The target is the molybdopterin synthase sulfur carrier subunit from a Ktedonobacterales bacterium, a small protein that takes part in making the molybdenum cofactor. The binder is an antibody Fv, a heavy-chain variable domain (H:) paired with a light-chain one (L:). Every structure and every binding effect described here is computed; nothing was measured.

Target: MSDPVKVTATLRLPSTLSAYSGGKSQITVEAATVEQLLDALHKEHPLVWERLCTEQGAIREHVRIFVNNQLISGDEGLKTVLQPGQEVIVLPTTFNV

Starting design: VH: QVQLQESGPGLVKPSETLSLTCAVSGHSINNNYVWGWIRQPPGRGLEWIGSISGSGRTFTNPSLKSRATISVDTSKNQFSLKLNSVTAADTAVYYCARIMLPGGAIDYWGQGTLVTVSS VL: DIQLTQSPSFLSASVGDRVTIICRASQGIIDNLAWYQQKPGKAPKLLIYALDILQSGVPSRFSGSGSGTEFTLTISSLQPEDFATYYCQQGVGDQLTFGQGTKVEIK

Backbone model:
Amino acid sequence: MSDPVKVTATLRLPSTLSAYSGGKSQITVEAATVEQLLDALHKEHPLVWERLCTEQGAIREHVRIFVNNQLISGDEGLKTVLQPGQEVIVLPTTFNV
Amino acid sequence: QVQLQESGPGLVKPSETLSLTCAVSGHSINNNYVWGWIRQPPGRGLEWIGSISGSGRTFTNPSLKSRATISVDTSKNQFSLKLNSVTAADTAVYYCARIMLPGGAIDYWGQGTLVTVSS
Amino acid sequence: DIQLTQSPSFLSASVGDRVTIICRASQGIIDNLAWYQQKPGKAPKLLIYALDILQSGVPSRFSGSGSGTEFTLTISSLQPEDFATYYCQQGVGDQLTFGQGTKVEIK
């Protein structure tokens, strides 16, 4: 079917990444999916992107990214469709489920 | 609208087992959240007892691990607590909770149920 | 195990005052800190999660800050309805830990 429409989404970062974001705890991007969000991050905040992704564009094994409180992972996680105003959160998980 | 409701006996004798069930409505128990039990002795602070994922993986406060068992029944959309060998120190208001995975914050609490341990 | 210690344990203030409550962790925690308000006879209510994110429906006079081992809840202008006990809570690892609470009384 058709590609998802880009929406305004917020990426919230842990304080350990603030040096790489110029001190920001959150970054607003336009994206339709997690993959597009990471692509936008790569262009606009490459140092943050390098902490989250491998050179192949995969989410690093130790990075925890959540959308709607759901941990995303692997290539299927990258296809996750974003809804308007969603927060994408990078944090250590509580309870490894 | 998500609601959590505790149920179970309000009075338990020493050395017996405290047994509570949390009924969840407005949301299916799934692996997007963790489901937990918190207690509060009268006039005192909050203590996390333990939690369970929608698939049944449990996490328990080390201080209670020998006595506490948490289970989930997704077909009934309920999760439960059993606490063995209770004493007066286990008298508390017991809350069930929905716990967000990022950060471990509790966005929905049950109203709480007082359980008194007395002979 | 990570212990959280709140200070002060009790606080008395006037309407309109700026109130600050400190939560100290026994070891470093990332931004996995939440704050709750509890009124007598009621379940706690989430105010702030992930360090500084305000829960929906919570007045903007509440804010969270901090890093490392020291975290702060601030009420910029205390209101009569803010009389309550406040708890911090961390969730690093497979455990949740609460501070002992701070009771805020209105003068």

Residues are numbered sequentially along each chain as shown, not by an antibody scheme.

In the starting model, the binder straddles the end of the target's chain. Target F95 is the hub: H:V34, H:W48, H:S51, H:F59, H:I99, L:D94 and L:L96 all rest against it. H:R57 and L:D94 reach the backbone of target N96 with side-chain hydrogen bonds. CDR-H3 lies over target F66 and N69, with H:L101 at its center. On the other flank, the light chain meets target R12, P14, S15 and P92, mainly through L:I30, L:D31, L:N32 and L:D52. This design is the first parent, and each round tests one or more replacements on the current parent.

Round 1 is H:L101N, in the middle of CDR-H3. It is predicted to bind worse, so the parent stays. The leucine sits against target F66 and V97, while its backbone hydrogen-bonds to N69 and T94. The model cannot place the asparagine reliably. A likely reason is polarity: an amide is a poorer partner than leucine for a phenylalanine and a valine.

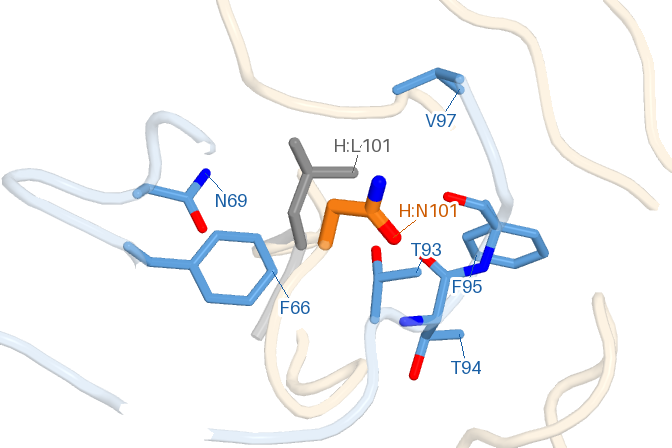
H:L101N laid onto the earlier design's pose, with the old side chain in gray, the new one in orange and target residues F66, N69, T93, T94, F95 and V97 in blue. In every panel, a dashed line is a polar contact in that particular model; the text follows the consensus of the predictions, so the two can differ.

Round 2 keeps to the same position with H:L101P. It also comes out behind in the prediction, and the parent is unchanged. Proline is nonpolar, so polarity cannot be the complaint this time. But proline has no backbone NH to offer and a smaller, more rigid side chain, which probably suits a residue that bonds through its backbone less well. Again the new residue has no dependable placement.

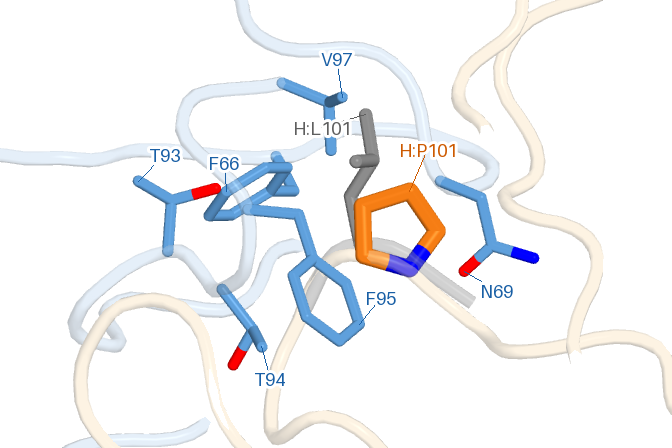
H:L101P beside target residues F66, N69, T93, T94, F95 and V97.

Round 3 moves to CDR-L1 with L:D31E, which keeps the negative charge and adds one carbon of length. The predicted effect is negative, and the parent keeps its aspartate. That aspartate touches target P14 and S15 and hydrogen-bonds to both the side chain and the backbone of S15. The glutamate's position is uncertain in the model. Since charge is unchanged, the extra length is the likeliest source of trouble in this parent.

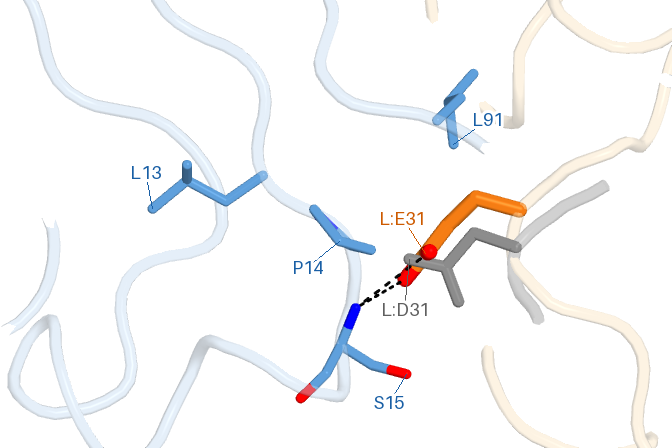
L:D31E near target residues L13, P14, S15 and L91.

Round 4 is H:G103F, which puts a large aromatic ring where CDR-H3 has no side chain at all. It is predicted to bind more weakly, and the parent carries on. The glycine only grazes target L91, P92 and T94, so little is lost directly. More likely, there is no room for a ring so close to the target; the model finds no trustworthy place for it.

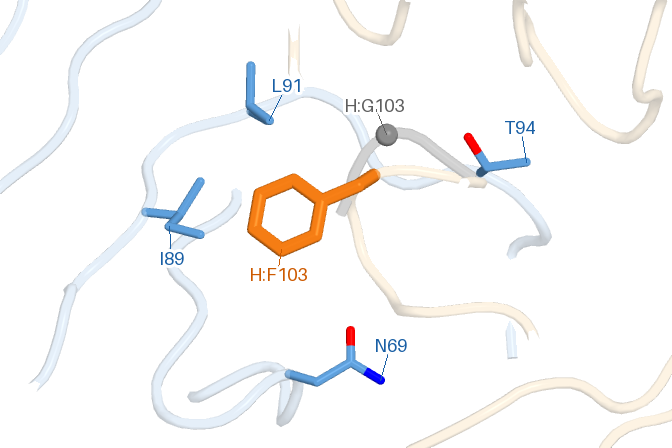
H:G103F laid onto the earlier design's pose, with target residues N69, I89, L91 and T94.

Round 5 is L:G93A, a single added methyl in CDR-L3. The prediction hardly moves, and the parent is retained. Both the glycine and the alanine make only slight contact with target T94. Elsewhere, H:F59 gains contact with N96, while H:M100 loses N69 and H:L101 loses both V97 and its backbone pairing with T94. The contacts don't show why these losses cost nothing overall.

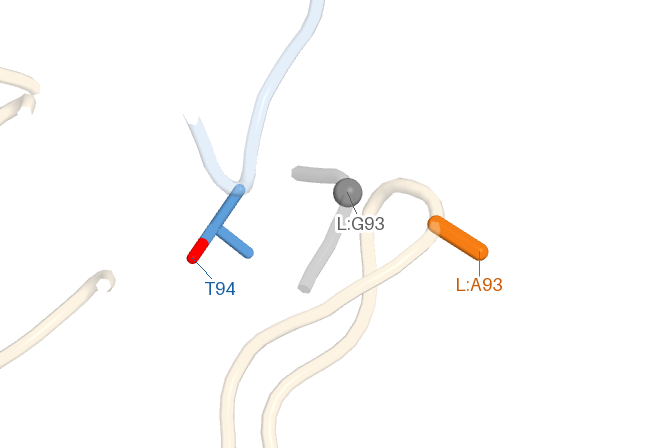
L:G93A beside target residue T94.

Round 6 combines H:F59E in CDR-H2, H:M100S in CDR-H3 and L:N32F in CDR-L1. Together they are predicted to bind worse, and none is kept. In the parent, H:F59 lies against target F95 and V97, H:M100 against N69, and the side chain of L:N32 hydrogen-bonds to the backbone of P92. All three new side chains are poorly defined in the model. Placing a charged glutamate beside F95 and V97 looks unfavorable, but the round cannot separate the three effects.

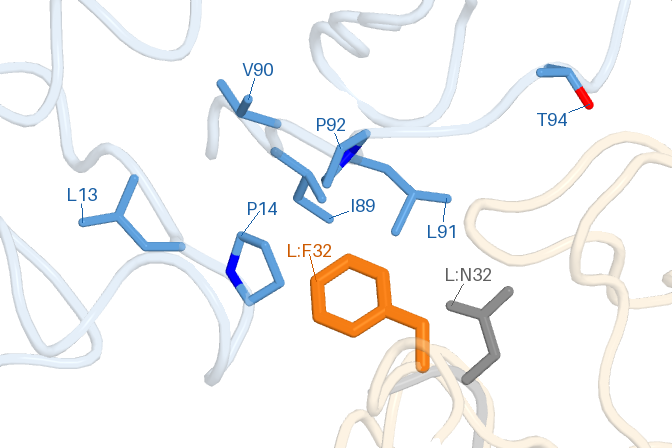
L:N32F, one of this round's replacements, near target residues L13, P14, I89, V90, L91, P92 and T94.

Round 7 is another trio: H:P102R in CDR-H3, L:I30V in CDR-L1 and L:D94N in CDR-L3. It falls behind in the prediction, and the parent stands. The residues being replaced touch target F66 and N69 (H:P102), P92 (L:I30), and F95 plus the backbone of N96 (L:D94). None of the replacements settles into a well-defined position. With three changes at once, the loss cannot be assigned to any one of them.

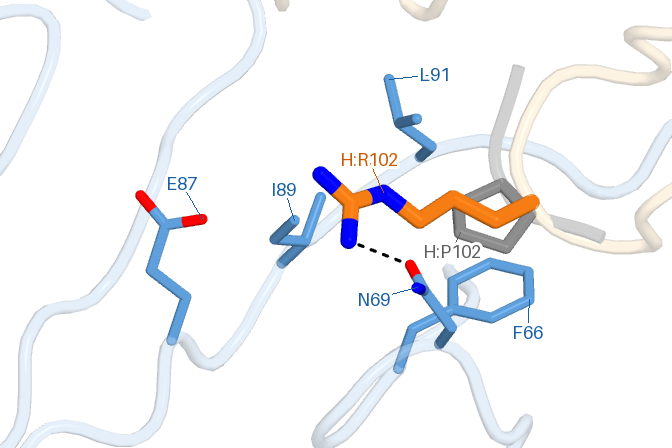
H:P102R, one of this round's replacements, near target residues F66, N69, E87, I89 and L91.

Round 8 is L:D94Y on its own, trading a small acid for a large aromatic side chain. It is predicted to bind more weakly, so the aspartate remains. That aspartate both touches target F95 and hydrogen-bonds to the backbone of N96. Tyrosine could add aromatic surface, but it is much bulkier and lacks the acid group, and the model does not place it with any certainty. Size is a plausible culprit.

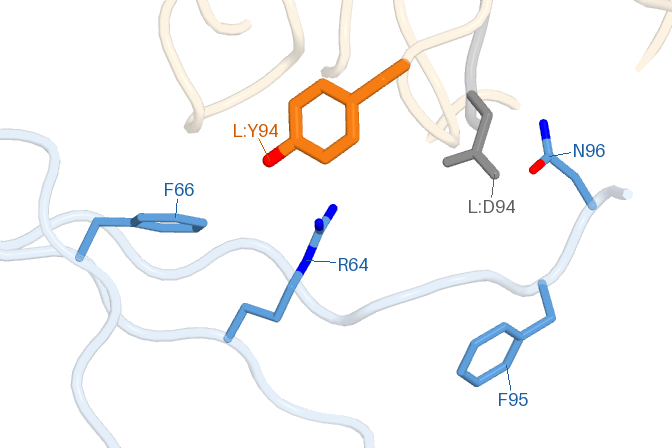
L:D94Y near target residues R64, F66, F95 and N96.

Round 9 brings together H:G103R, L:I30Y and L:G91E. The predicted effect is negative, and the parent is untouched. L:I30 rests on target P92, L:G91 offers a backbone hydrogen bond to T94, and H:G103 makes only light contact. Two of the three replacements put long, charged side chains where there were none, which may crowd the interface. The individual contributions stay unknown, and all three side chains are modelled without certainty.

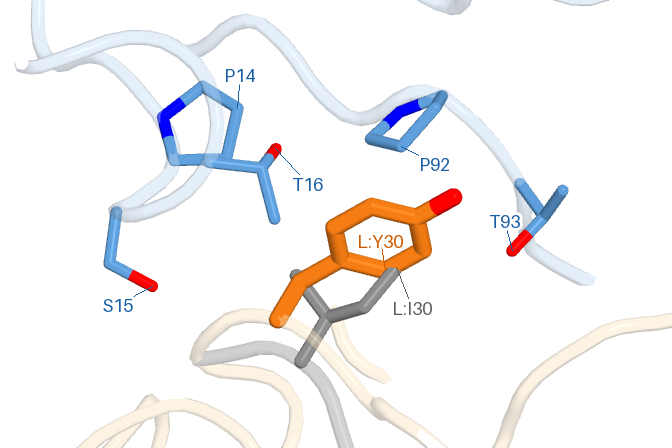
L:I30Y, one of this round's replacements, near target residues P14, S15, T16, P92 and T93.

Round 10 is L:D52G in CDR-L2, which removes a whole charged side chain. It is predicted to bind better and becomes the new parent. This is surprising on paper: the aspartate forms a salt bridge with target R12, and the glycine has no lasting contact with the target. H:P102 also lets go of N69. The listed contacts show only losses, so they don't explain the gain.

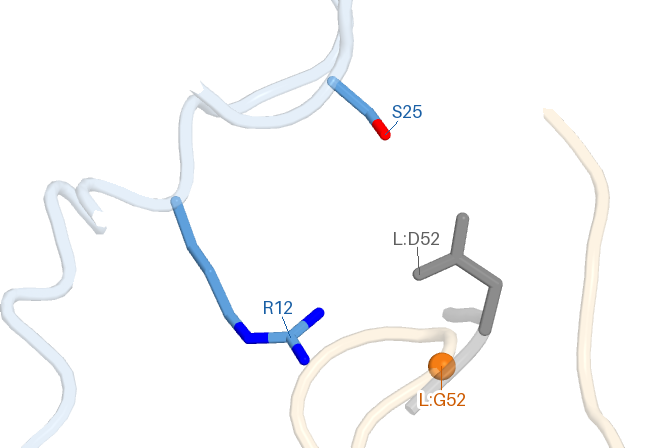
L:D52G near target residues R12 and S25.

Round 11 tests H:L101D, H:P102L and L:D94F on this new parent. The trio is predicted to bind far worse, and the parent holds. Here H:L101 sits against target F66, T93 and V97 and pairs with the backbone of T94, H:P102 touches F66, and L:D94 keeps its contacts with F95 and N96. None of the new side chains has a reliable position. An acid facing F66 and V97 is a reasonable suspect, though the other two changes may contribute.

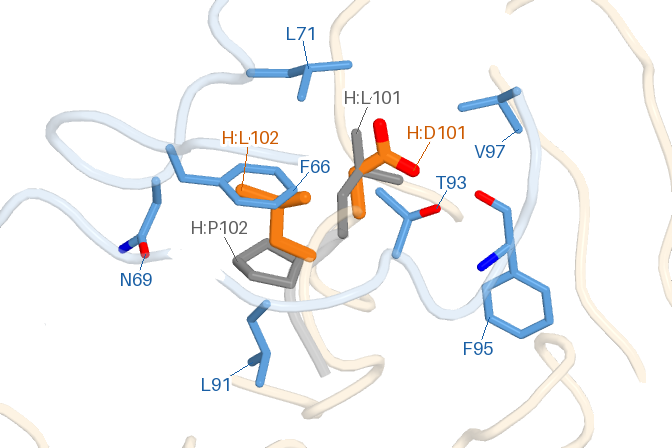
H:P102L and H:L101D laid onto the earlier design's pose, with target residues F66, N69, L71, L91, T93, F95 and V97.

Round 12 is H:P102K alone. It comes out ahead in the prediction and becomes the parent. Where proline only touches target F66, the lysine reaches F66, N69 and L91, and its side chain hydrogen-bonds to N69 and to the backbone of N68. L:N32 also regains its bond to the backbone of P92. In exchange, H:L101 and H:G104 lose backbone bonds to T94. A long, flexible, polar-tipped side chain plausibly suits this mix of greasy and polar surface.

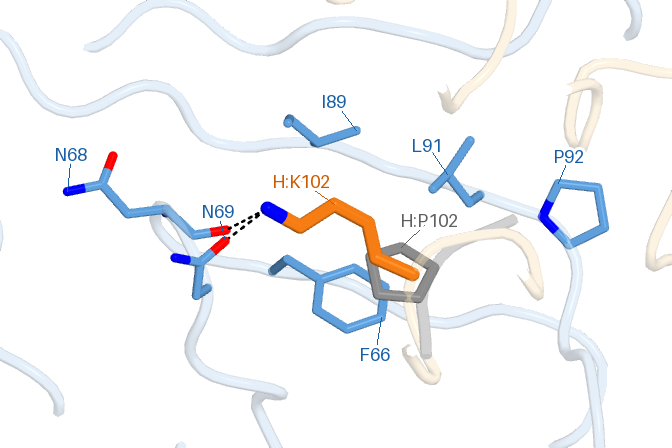
H:P102K near target residues F66, N68, N69, I89, L91 and P92.

Round 13 combines H:G104R, L:D31E and L:G91Q. The set is predicted to bind far worse, and the parent remains. The glutamate keeps its hydrogen bonds to target S15 and adds contact with P92, while H:R104 and L:Q91 both land against F95. The whole binder shifts, however, and H:V34, H:W48 and H:S51 all lose F95. The two larger side chains may be displacing that cluster, but the round does not isolate them.

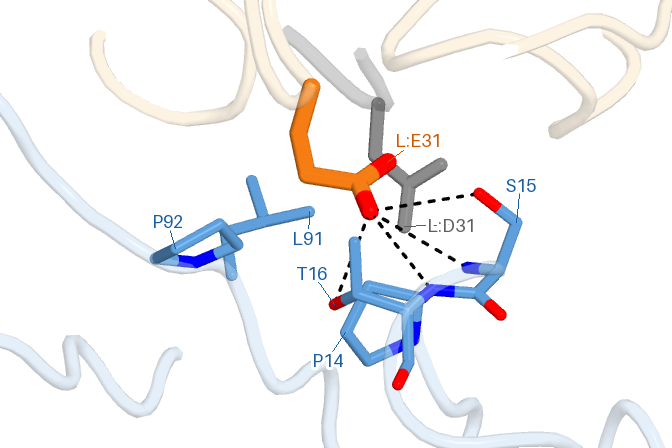
L:D31E, one of this round's replacements, near target residues P14, S15, T16, L91 and P92.

Round 14 returns to CDR-L3 with L:G93N. It scarcely changes the prediction, so the parent is kept. The glycine's backbone bonds to target T93, T94 and F95 give way to slight contact with T93 and T94. Meanwhile H:G104, L:N32 and L:D94 each pick up a hydrogen bond to T94. Those gains may roughly offset the losses.

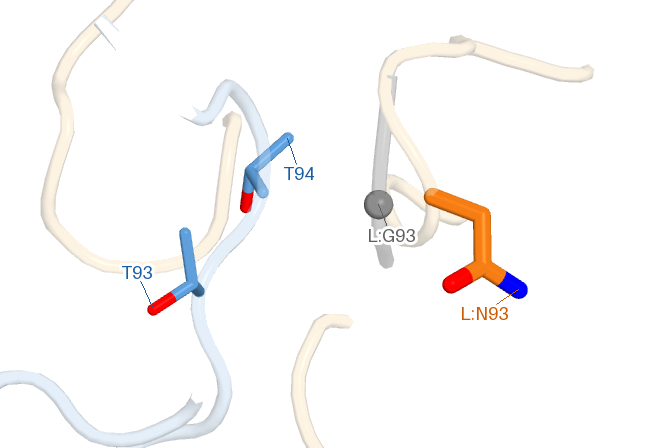
L:G93N near target residues T93 and T94.

Round 15 joins L:D31E and L:N32S in CDR-L1 with L:G91A in CDR-L3. It is predicted to bind far more tightly and becomes the parent. The glutamate holds S15 as the aspartate did, and adds the backbone of T16, contact with P92 and a backbone bond to R12. L:S32 and L:A91 contribute little directly, giving up bonds to P92 and T94. Elsewhere, H:K102 gains a salt bridge with target E87. The longer acid probably helps here, but only the trio as a whole has been tested.

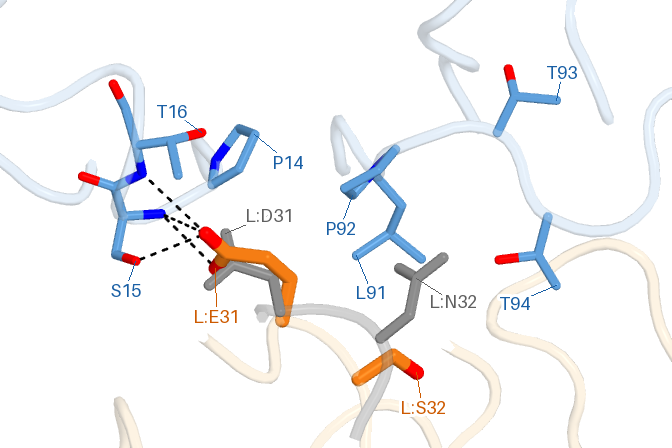
L:D31E and L:N32S near target residues P14, S15, T16, L91, P92, T93 and T94.

Round 16 is H:F59Y, which adds a hydroxyl to the ring in CDR-H2. The predicted effect is negligible, and the phenylalanine stays. Tyrosine keeps the contact with target F95 and gains a hydrogen bond to the backbone of N96, but the salt bridge between H:K102 and E87 disappears. One gain and one loss may simply cancel.

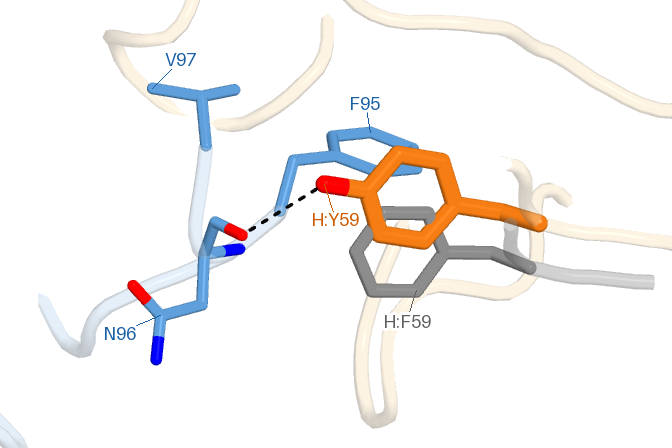
H:F59Y near target residues F95, N96 and V97.

The parent from round 15 is therefore the overall best, predicted to bind far better than the start. It carries five replacements: H:P102K, L:D31E, L:N32S, L:D52G and L:G91A.

Final design: VH: QVQLQESGPGLVKPSETLSLTCAVSGHSINNNYVWGWIRQPPGRGLEWIGSISGSGRTFTNPSLKSRATISVDTSKNQFSLKLNSVTAADTAVYYCARIMLKGGAIDYWGQGTLVTVSS VL: DIQLTQSPSFLSASVGDRVTIICRASQGIIESLAWYQQKPGKAPKLLIYALGILQSGVPSRFSGSGSGTEFTLTISSLQPEDFATYYCQQAVGDQLTFGQGTKVEIK

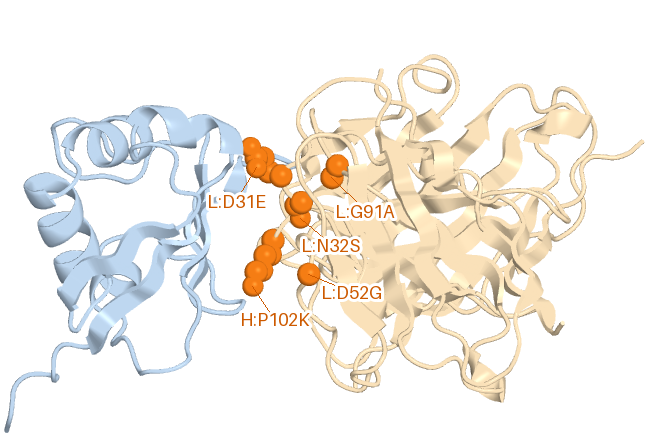
The whole final complex, with the target in pale blue, the binder in pale orange and the side chains that differ from the start as orange spheres.

What the predictions favor is a binder that closes around target F95 with mostly nonpolar side chains. H:V34, H:F59, H:I99 and L:L96 do this in the final model. An aromatic ring seems to suit H:59, where tyrosine does about as well as phenylalanine, while glutamate appears only in a losing trio. L:94 favors a compact acid that can also bond to the target's backbone: tyrosine alone is predicted to be worse, and asparagine and phenylalanine appear only in losing groups.

H:101 favors leucine, facing F66. Asparagine and proline each fail alone in the prediction, and aspartate belongs to a group that fares far worse. Next to it, H:102 favors lysine, which can reach N68, N69 and E87. Arginine and leucine were tried there only in losing combinations, so neither is clearly excluded.

On the light-chain flank, L:31 wants an acid to hold S15. Which acid depends on context: glutamate alone is predicted to be worse in the starting design, yet it belongs to the trio with the largest gain. L:52 does better without its acid, despite the salt bridge to R12, a reminder that a visible contact is not always worth its cost.

Finally, the predictions advise against bulk where the loops pass close to the target. Phenylalanine at H:103 is predicted to hurt by itself, and large side chains at H:104 and L:91 appear only in losing groups, while alanine at L:91 sits in the winning trio. L:93 is more forgiving, with alanine and asparagine both close to neutral.